The target is a MerR family transcriptional regulator from Bifidobacterium, a member of a family of bacterial DNA-binding proteins.

Target sequence: MESDKETYTIREVAARFHMQPSTLRYYEDQGLLTNVGRTMSGQRVYEDCHINRLRAICCFKNAGMTIDDLKKFFTYEQDEPAHIDEIMELLESRRETLDEQRRALNEAAMHVQRKLHYYGGIKQALDAGEPLPDWNDFKTRVYSIDC

The site is mostly helical and strongly polar. At its center, one target helix presents Ser22, Arg25, Tyr26, Tyr27, Asp29 and Gln30, with Gln20 in the loop just before it. Arg25 forms a basic patch with Arg11 and the strand residues Arg38 and Arg44, while Lys61, Thr66, Ile67 and Asp68 make up another part of the site.

The binder is a 76-residue helical minibinder. All effects on binding described here, like the structures used to interpret them, come from computation rather than experiment.

Starting sequence: GSGDEEEESAEIAAAIVAYFFTGSPRGQQFFHRALAIANDDDDNEEADRMARVLVQAENLMPPPLRERFEEALASL

The two are predicted to dock like this:
């Protein structure tokens, strides 16, 4: 009996990663999870190596990698010296896309901040019986975001 | 046998593709049922088969439909 080696069922892994069992089956069928063991009754046996692979899958999915990107990355990982340029290209491309998305999100956040400042001014003016502010004074303002 | 099961799987996969192509109500029923079966918390042969049917369906889709399909899978 190998008491030091931890194993997990599909139910346990799904719960741990907040995934559906169908997603785990899908990843296996797509080749993202390999060498998943089975009991004599056919139940899946996950090990720590599969847990580590799932962490990487989640991390890269959160960074916006597609299933095809993940397949490429894990193929390259099997012989990193031979594929180091492809690995770097894939990661740099993802970084550039994330930088573009972050800039767009910052611009959207800026617009919301401009509106909050403007309508806050309207509320103050209405409360005080004063002239309403002009949107033209707010529409190009730049605010510090997430100090 | 297994030949009948393969024909059934191909028919289910084709129905799922039709759902993502055209919004077919029958295809929608097949998709949701396949997904519910594949989401069984316990390992069983039918859950494994339905998961493979979902991959078969995806392989028949052009790339724009694949993105929608993967989003639908992830929403669960």
């Amino acid at each position: 009996m190998e008491s030091d080696k931890e194993t997990y069922t599909i139910r346990e892994v799904a719960a741990r990663f907040h995934m559906q069992p169908s997603t785990l089956r899908y990843y296996e069928d797509q080749g993202l999870l390999t060498n998943v063991g089975r009991t004599m009754s056919g139940q899946r046996v996950y090990e720590d190596c599969h847990i580590n692979r799932l962490r990487a899958i989640c991390c890269f999915k959160n960074a916006g990698m597609t299933i095809d990107d993940l397949k490429k990355f894990f193929t390259y990982e099997q012989d990193e010296p031979a594929h180091i340029d492809e690995i770097m290209e894939l990661l740099e491309s993802r970084r550039e896309t994330l930088d573009e998305q972050r800039r767009a999100l910052n611009e959207a956040a800026m617009h919301v901040q401009r509106k909050l400042h403007y309508y806050g001014g309207i509320k103050q003016a209405l409360d005080a019986g004063e002239p309403l502010p002009d949107w033209n004074d707010f529409k190009t303002r730049v605010y510090s975001i997430d100090c | 046998g297994s030949g009948d099961e393969e024909e059934e799987s191909a028919e289910i996969a084709a129905a799922i593709v039709a759902y993502f192509f055209t919004g077919s109500p029958r295809g929608q029923q097949f998709f949701h049922r396949a997904l519910a079966i594949a989401n069984d918390d316990d390992d069983n042969e039918e859950a494994d088969r339905m998961a493979r049917v979902l991959v078969q369906a995806e392989n028949l889709m052009p790339p724009p439909l694949r993105e929608r399909f993967e989003e639908a899978l992830a929403s669960l």

In the starting model, binder Ala38 and Asn39 in helix 2 meet target Ser22. The binder's Asp42 and Asp43, in the following loop, and Asp48, in helix 3, form salt bridges with the basic patch. Helix 3 runs past target Arg25 and Tyr26, and helix 4 touches Tyr26 and Ile67. Each mutant is compared with the reference, meaning the best design so far, which at first is the starting sequence.

The first mutant combines Asn39 to Tyr in helix 2 with Ala47 to Trp in helix 3, and predicted binding is reduced. In the reference, Asn39 hydrogen bonds to both the side chain and the backbone of target Ser22, while Ala47 rests against target Arg25. Large aromatic rings may fit poorly in these places, but the mutant cannot be placed reliably on the target, and the pair does not show what each substitution costs.

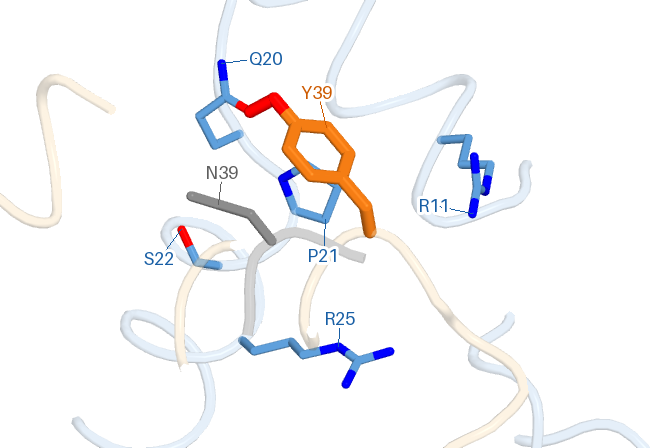
Binder Asn39 to Tyr, with the old side chain in gray, the new one in orange, and target Arg11, Gln20, Pro21, Ser22 and Arg25 in blue. The close-ups each come from a single predicted structure, whose polar contacts are dashed; only those that persist from model to model count as bonds in the text.

Changing Glu70 to Asp in helix 4 leaves predicted binding essentially unchanged. The glutamate lies against target Ile67, and aspartate keeps its charge on a side chain one methylene shorter. The mutant's model is too uncertain to say where that shorter acid goes, and the substitution is not kept.

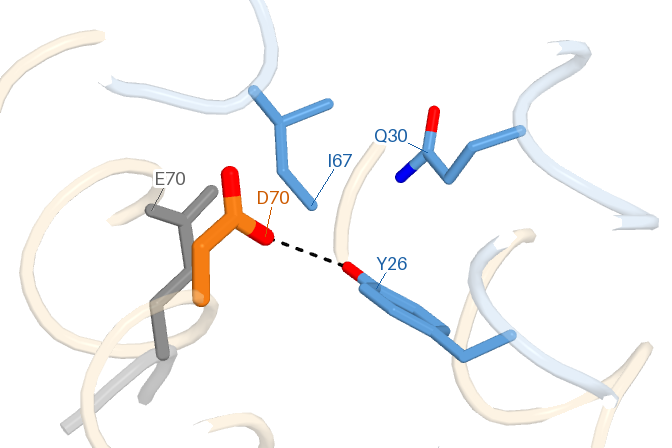
Binder Glu70 to Asp, shown with target Tyr26, Gln30 and Ile67.

Ala51 to Arg, in helix 3, is predicted to weaken binding. The alanine methyl group sits against target Arg25. No dependable arrangement emerges for the mutant, but a long, positive side chain would plausibly both crowd and repel that arginine.

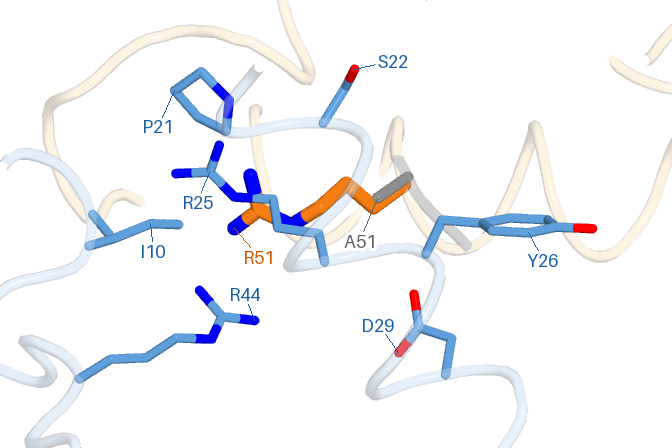
Binder Ala51 to Arg, overlaid on the reference pose, among target residues including Ser22, Arg25, Tyr26, Asp29 and Arg44.

The opposite charge, Ala51 to Glu, is also disfavored by the calculation. Glutamate could in principle replace the methyl contact with a salt bridge to target Arg25, yet no well-defined complex is obtained. Since both charges lose ground, size or polarity is a likelier problem than the sign of the charge.

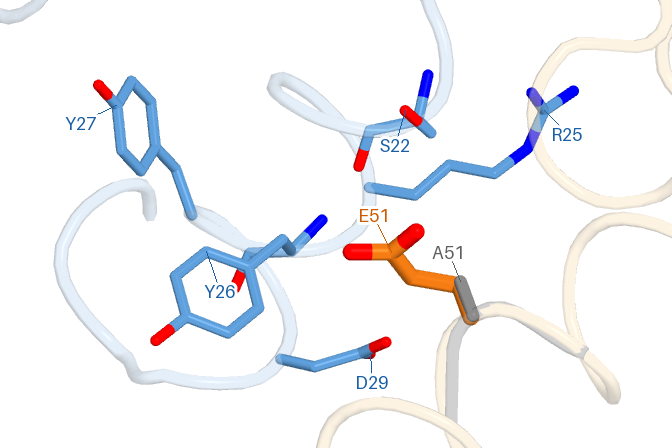
Binder Ala51 to Glu, overlaid on the reference pose, with target Ser22, Arg25, Tyr26, Tyr27 and Asp29.

Asn39 to Leu is expected to reduce affinity. Leucine is close to asparagine in size but lacks the amide that hydrogen bonds to target Ser22. Although the mutant's own contacts are uncertain, this single substitution suggests that the position needs polar bonding as well as a suitable shape.

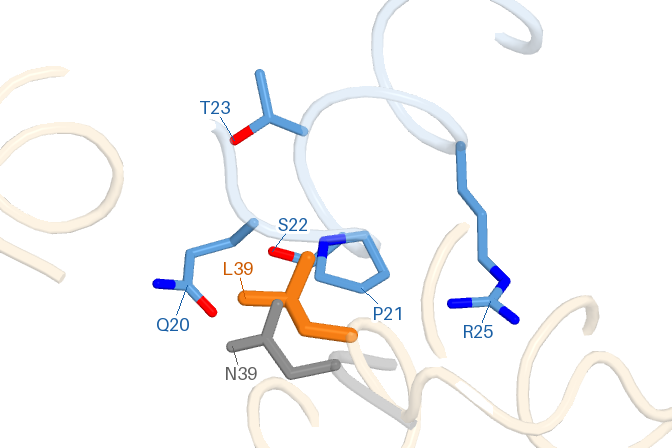
Binder Asn39 to Leu, superimposed on the reference pose, with target Gln20, Pro21, Ser22, Thr23 and Arg25.

Pairing Ala47 to Trp with Glu58 to Gln, both in helix 3, reduces predicted binding. In the reference, Glu58 hydrogen bonds to target Tyr26 and Gln30, and Ala47 touches target Arg25; the mutant gives no trustworthy geometry for comparison. Both mutants containing Trp47 are disfavored, which casts suspicion on its bulk, but neither tests it alone.

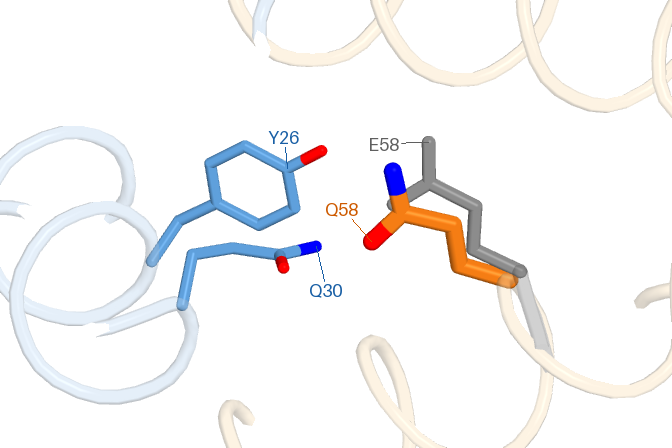
Binder Glu58 to Gln, superimposed on the reference pose, with target Tyr26 and Gln30.

Ala74 to Glu, in helix 4, is expected to enhance affinity. Alanine makes no consistent contact with the target, whereas glutamate reaches far enough to hydrogen bond to target Tyr27 and form a salt bridge with target Lys61. A carboxylate suits both a hydroxyl donor and a positive amine, and here it appears to add interactions without sacrificing any. This mutant becomes the reference.

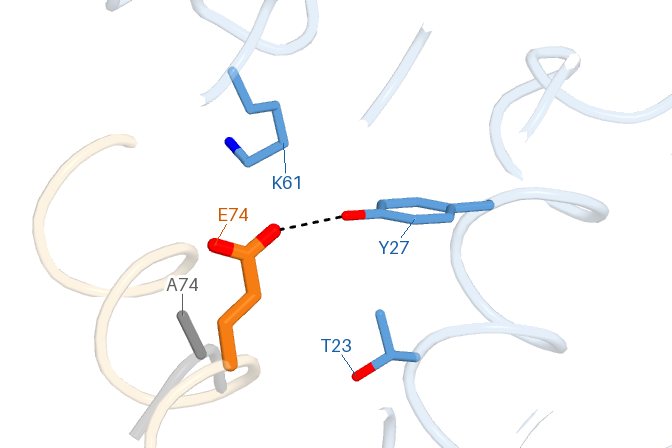
Binder Ala74 to Glu, shown with target Thr23, Tyr27 and Lys61.

With Leu76 to Gln at the binder's C-terminus, predicted binding is improved. Leu76 only grazes target Gln20 in the current reference, while Gln76 makes a backbone hydrogen bond to it, a contact also seen in the starting model. Because the bond uses the binder's main chain, the side chain's role is probably indirect, perhaps helping the chain end settle beside a polar surface. The new reference carries both Glu74 and Gln76.

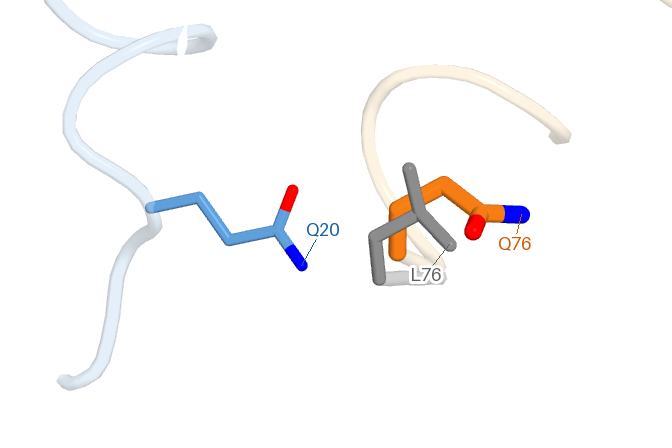
Binder Leu76 to Gln, shown with target Gln20.

Leu35 to Asn in helix 2, together with Ala51 to Gly, is predicted to weaken binding greatly. Leu35 has only a marginal contact with target Ser22, and the mutant has no reliable placement. Glycine removes the methyl group that meets target Arg25 and tends to destabilize helices, while asparagine is also a poorer helix former than leucine. Either substitution, or both, could account for the loss.

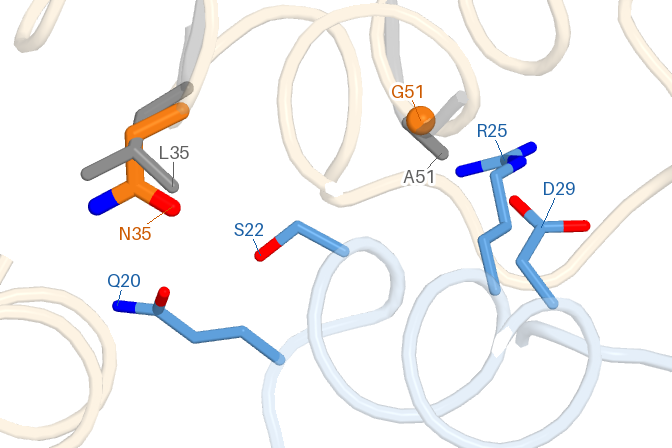
Binder Leu35 to Asn and Ala51 to Gly, overlaid on the reference pose, with target Gln20, Ser22, Arg25 and Asp29.

Ala51 to Glu, now made in the background of Glu74 and Gln76, is strongly disfavored by the calculation. Once again the small contact with target Arg25 gives way to a complex that cannot be modelled with confidence. The gains elsewhere evidently do not compensate for a larger, charged residue here.

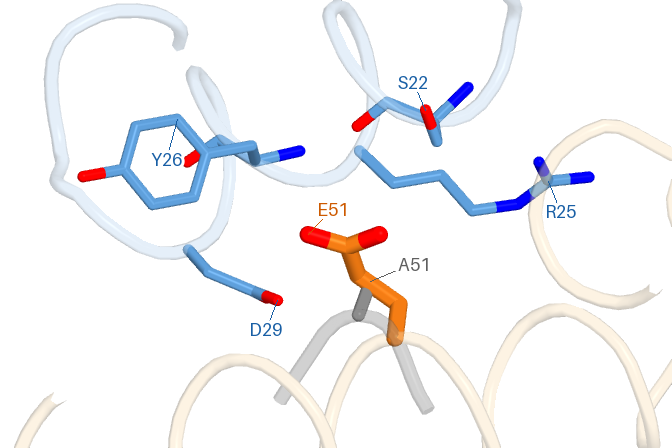
Binder Ala51 to Glu, shown with target Ser22, Arg25, Tyr26 and Asp29.

Predicted binding is reduced when Ser24 to Asp, in a binder loop, accompanies Ala47 to Gly. Position 24 has no lasting contact with the target as either residue. At position 47, the contact with target Arg25 becomes faint, and although binder Asp41 gains a salt bridge to target Arg11 and binder Asp43 meets target Ile10, these do not offset the loss. Poorer packing or a more flexible helix 3 is a reasonable explanation, though an effect of Asp24 cannot be excluded.

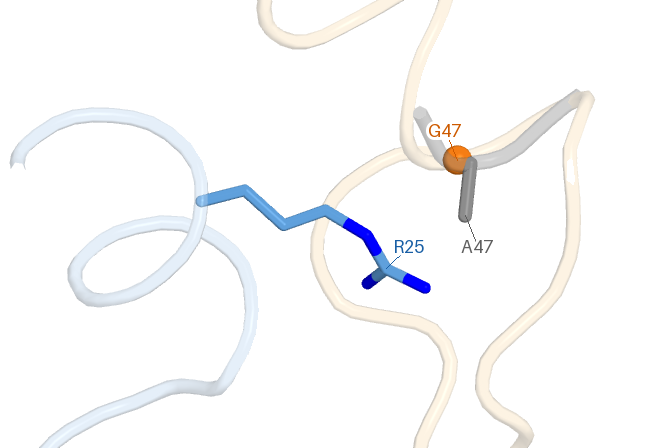
Binder Ala47 to Gly, shown with target Arg25.

Leu73 to Val, in helix 4, makes no appreciable difference to predicted binding. Both hydrophobic side chains lie against target Tyr26. Nearby, binder Glu67 and Glu74 gain packing against target Thr66 and Tyr27, respectively, while binder Glu58 loses its packing against Tyr26. These shifts may roughly cancel, and the reference keeps leucine.

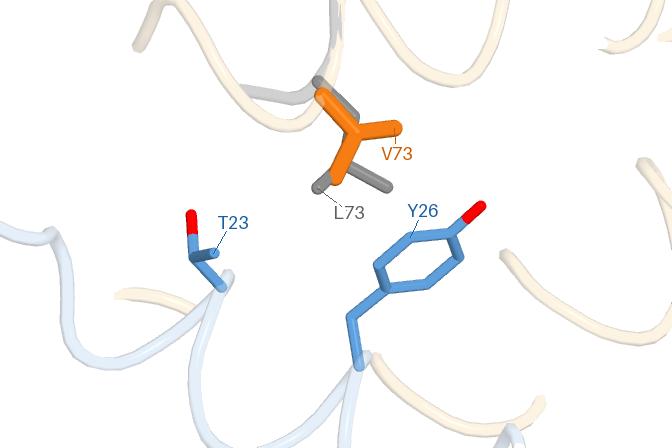
Binder Leu73 to Val, shown with target Thr23 and Tyr26.

The combination of Glu58 to His and Glu70 to Asp is predicted to strengthen binding greatly. Where Glu58 hydrogen bonds to target Tyr26 and Gln30, His58 bonds to target Tyr26 and Asp68. Asp70 retains the contact with target Ile67 and adds its own hydrogen bond to Tyr26. Other binder residues join in: Leu54 meets target Tyr26, Arg66 forms a salt bridge with target Asp68, and Glu67 lies against target Thr66.

Removing a negative charge at position 58 may let this part of the binder approach the acidic Asp68. Asp70 alone is neutral in the starting background, which points to histidine or to cooperation between the two, but His58 is not tested separately. Both substitutions pass into the reference.

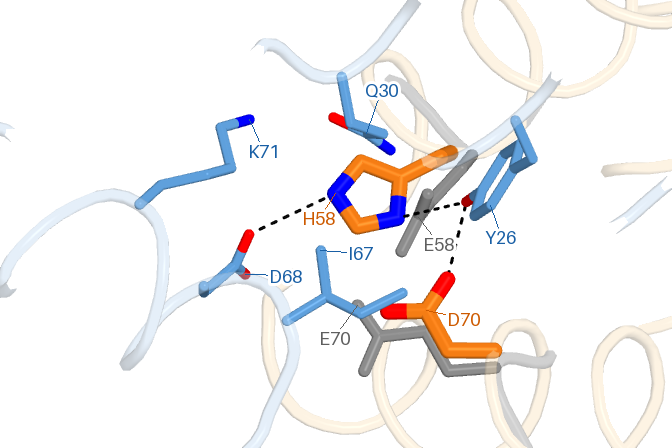
Binder Glu58 to His and Glu70 to Asp, shown with target Tyr26, Gln30, Ile67, Asp68 and Lys71.

His58 to Pro is expected to reduce affinity. The hydrogen bonds to target Tyr26 and Asp68 disappear, leaving only glancing contacts with target Tyr26 and Gln30. Proline has no side-chain donor or acceptor and may also distort helix 3, so lost bonds and altered shape could both contribute.

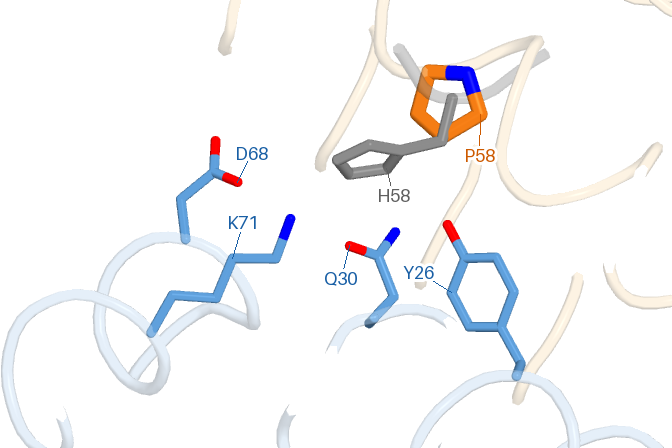
Binder His58 to Pro, shown with target Tyr26, Gln30, Asp68 and Lys71.

For Asp40 to Ser, in the loop after helix 2, predicted binding is about the same. Either residue hydrogen bonds to target Arg25 through the binder backbone, which probably explains why losing the carboxylate matters little, even near the basic patch. Asp40 stays in the reference.

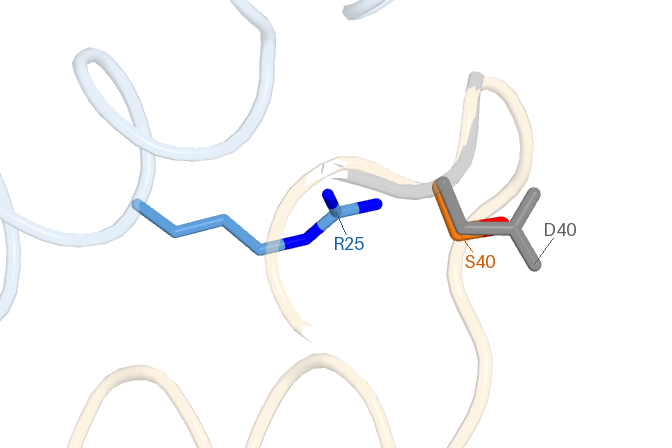
Binder Asp40 to Ser, shown with target Arg25.

A mutant with Val55 to Ile in helix 3 and Arg66 to Tyr in helix 4 shows a large drop in predicted binding. In the reference, Val55 nestles among target Tyr26, Asp29 and Gln30, and Arg66 pairs with target Asp68. Tyrosine cannot supply that salt bridge, and isoleucine may overfill the space that valine occupies. With no credible model of this complex and no single mutants, the two effects cannot be separated.

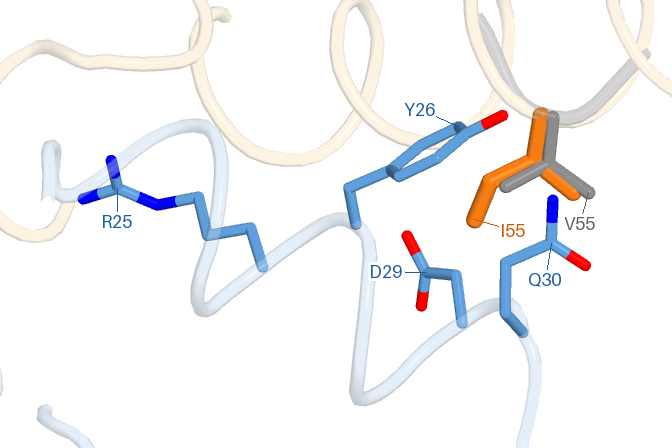
Binder Val55 to Ile, overlaid on the reference pose, with target Arg25, Tyr26, Asp29 and Gln30.

The best design of the series therefore carries Glu58 to His, Glu70 to Asp, Ala74 to Glu and Leu76 to Gln. Its predicted binding is far better than that of the starting design, and its interface is modelled with confidence.

Final sequence: GSGDEEEESAEIAAAIVAYFFTGSPRGQQFFHRALAIANDDDDNEEADRMARVLVQAHNLMPPPLRERFDEALESQ

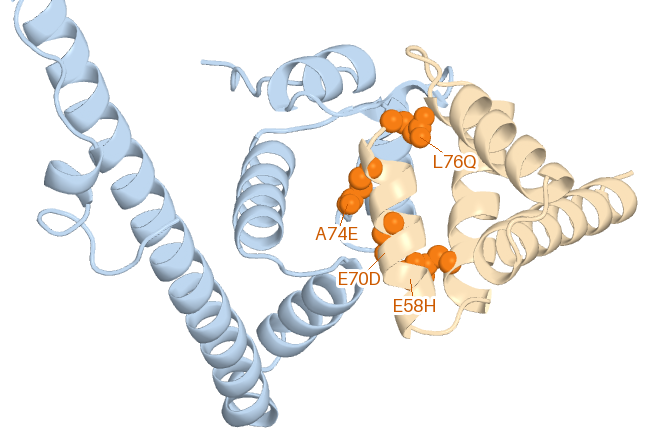
The whole final complex, with the target in pale blue, the binder in pale orange and the side chains that differ from the start as orange spheres.

The predictions favor a binder that matches each part of this site with different chemistry. In the favored models, the binder acids Asp42, Asp43 and Asp48 engage the patch of target Arg11, Arg25, Arg38 and Arg44, although no substitution tests them. Alanine is preferred over the alternatives tried at binder positions 47 and 51, against target Arg25, with the more direct evidence at 51. Position 39 appears to need a compact hydrogen-bonding side chain such as asparagine for target Ser22.

Around target Tyr26, the calculation favors hydrophobic contacts from binder Leu54, Val55, Phe69 and Leu73, together with hydrogen bonds from the His58 and Asp70 pair. Binder His58 and Arg66 complement target Asp68, a glutamate at 74 reaches target Tyr27 and Lys61, and glutamine is preferred to leucine at 76, beside target Gln20. Serine at binder position 40 and valine at 73 are tolerated. The predictions argue against large charged residues at 51, leucine at 39 and proline at 58. On the less direct evidence of double mutants, they also discourage aromatic bulk at 39 and 47, glycine at 47 or 51, and combining a larger residue at 55 with loss of the positive charge at 66.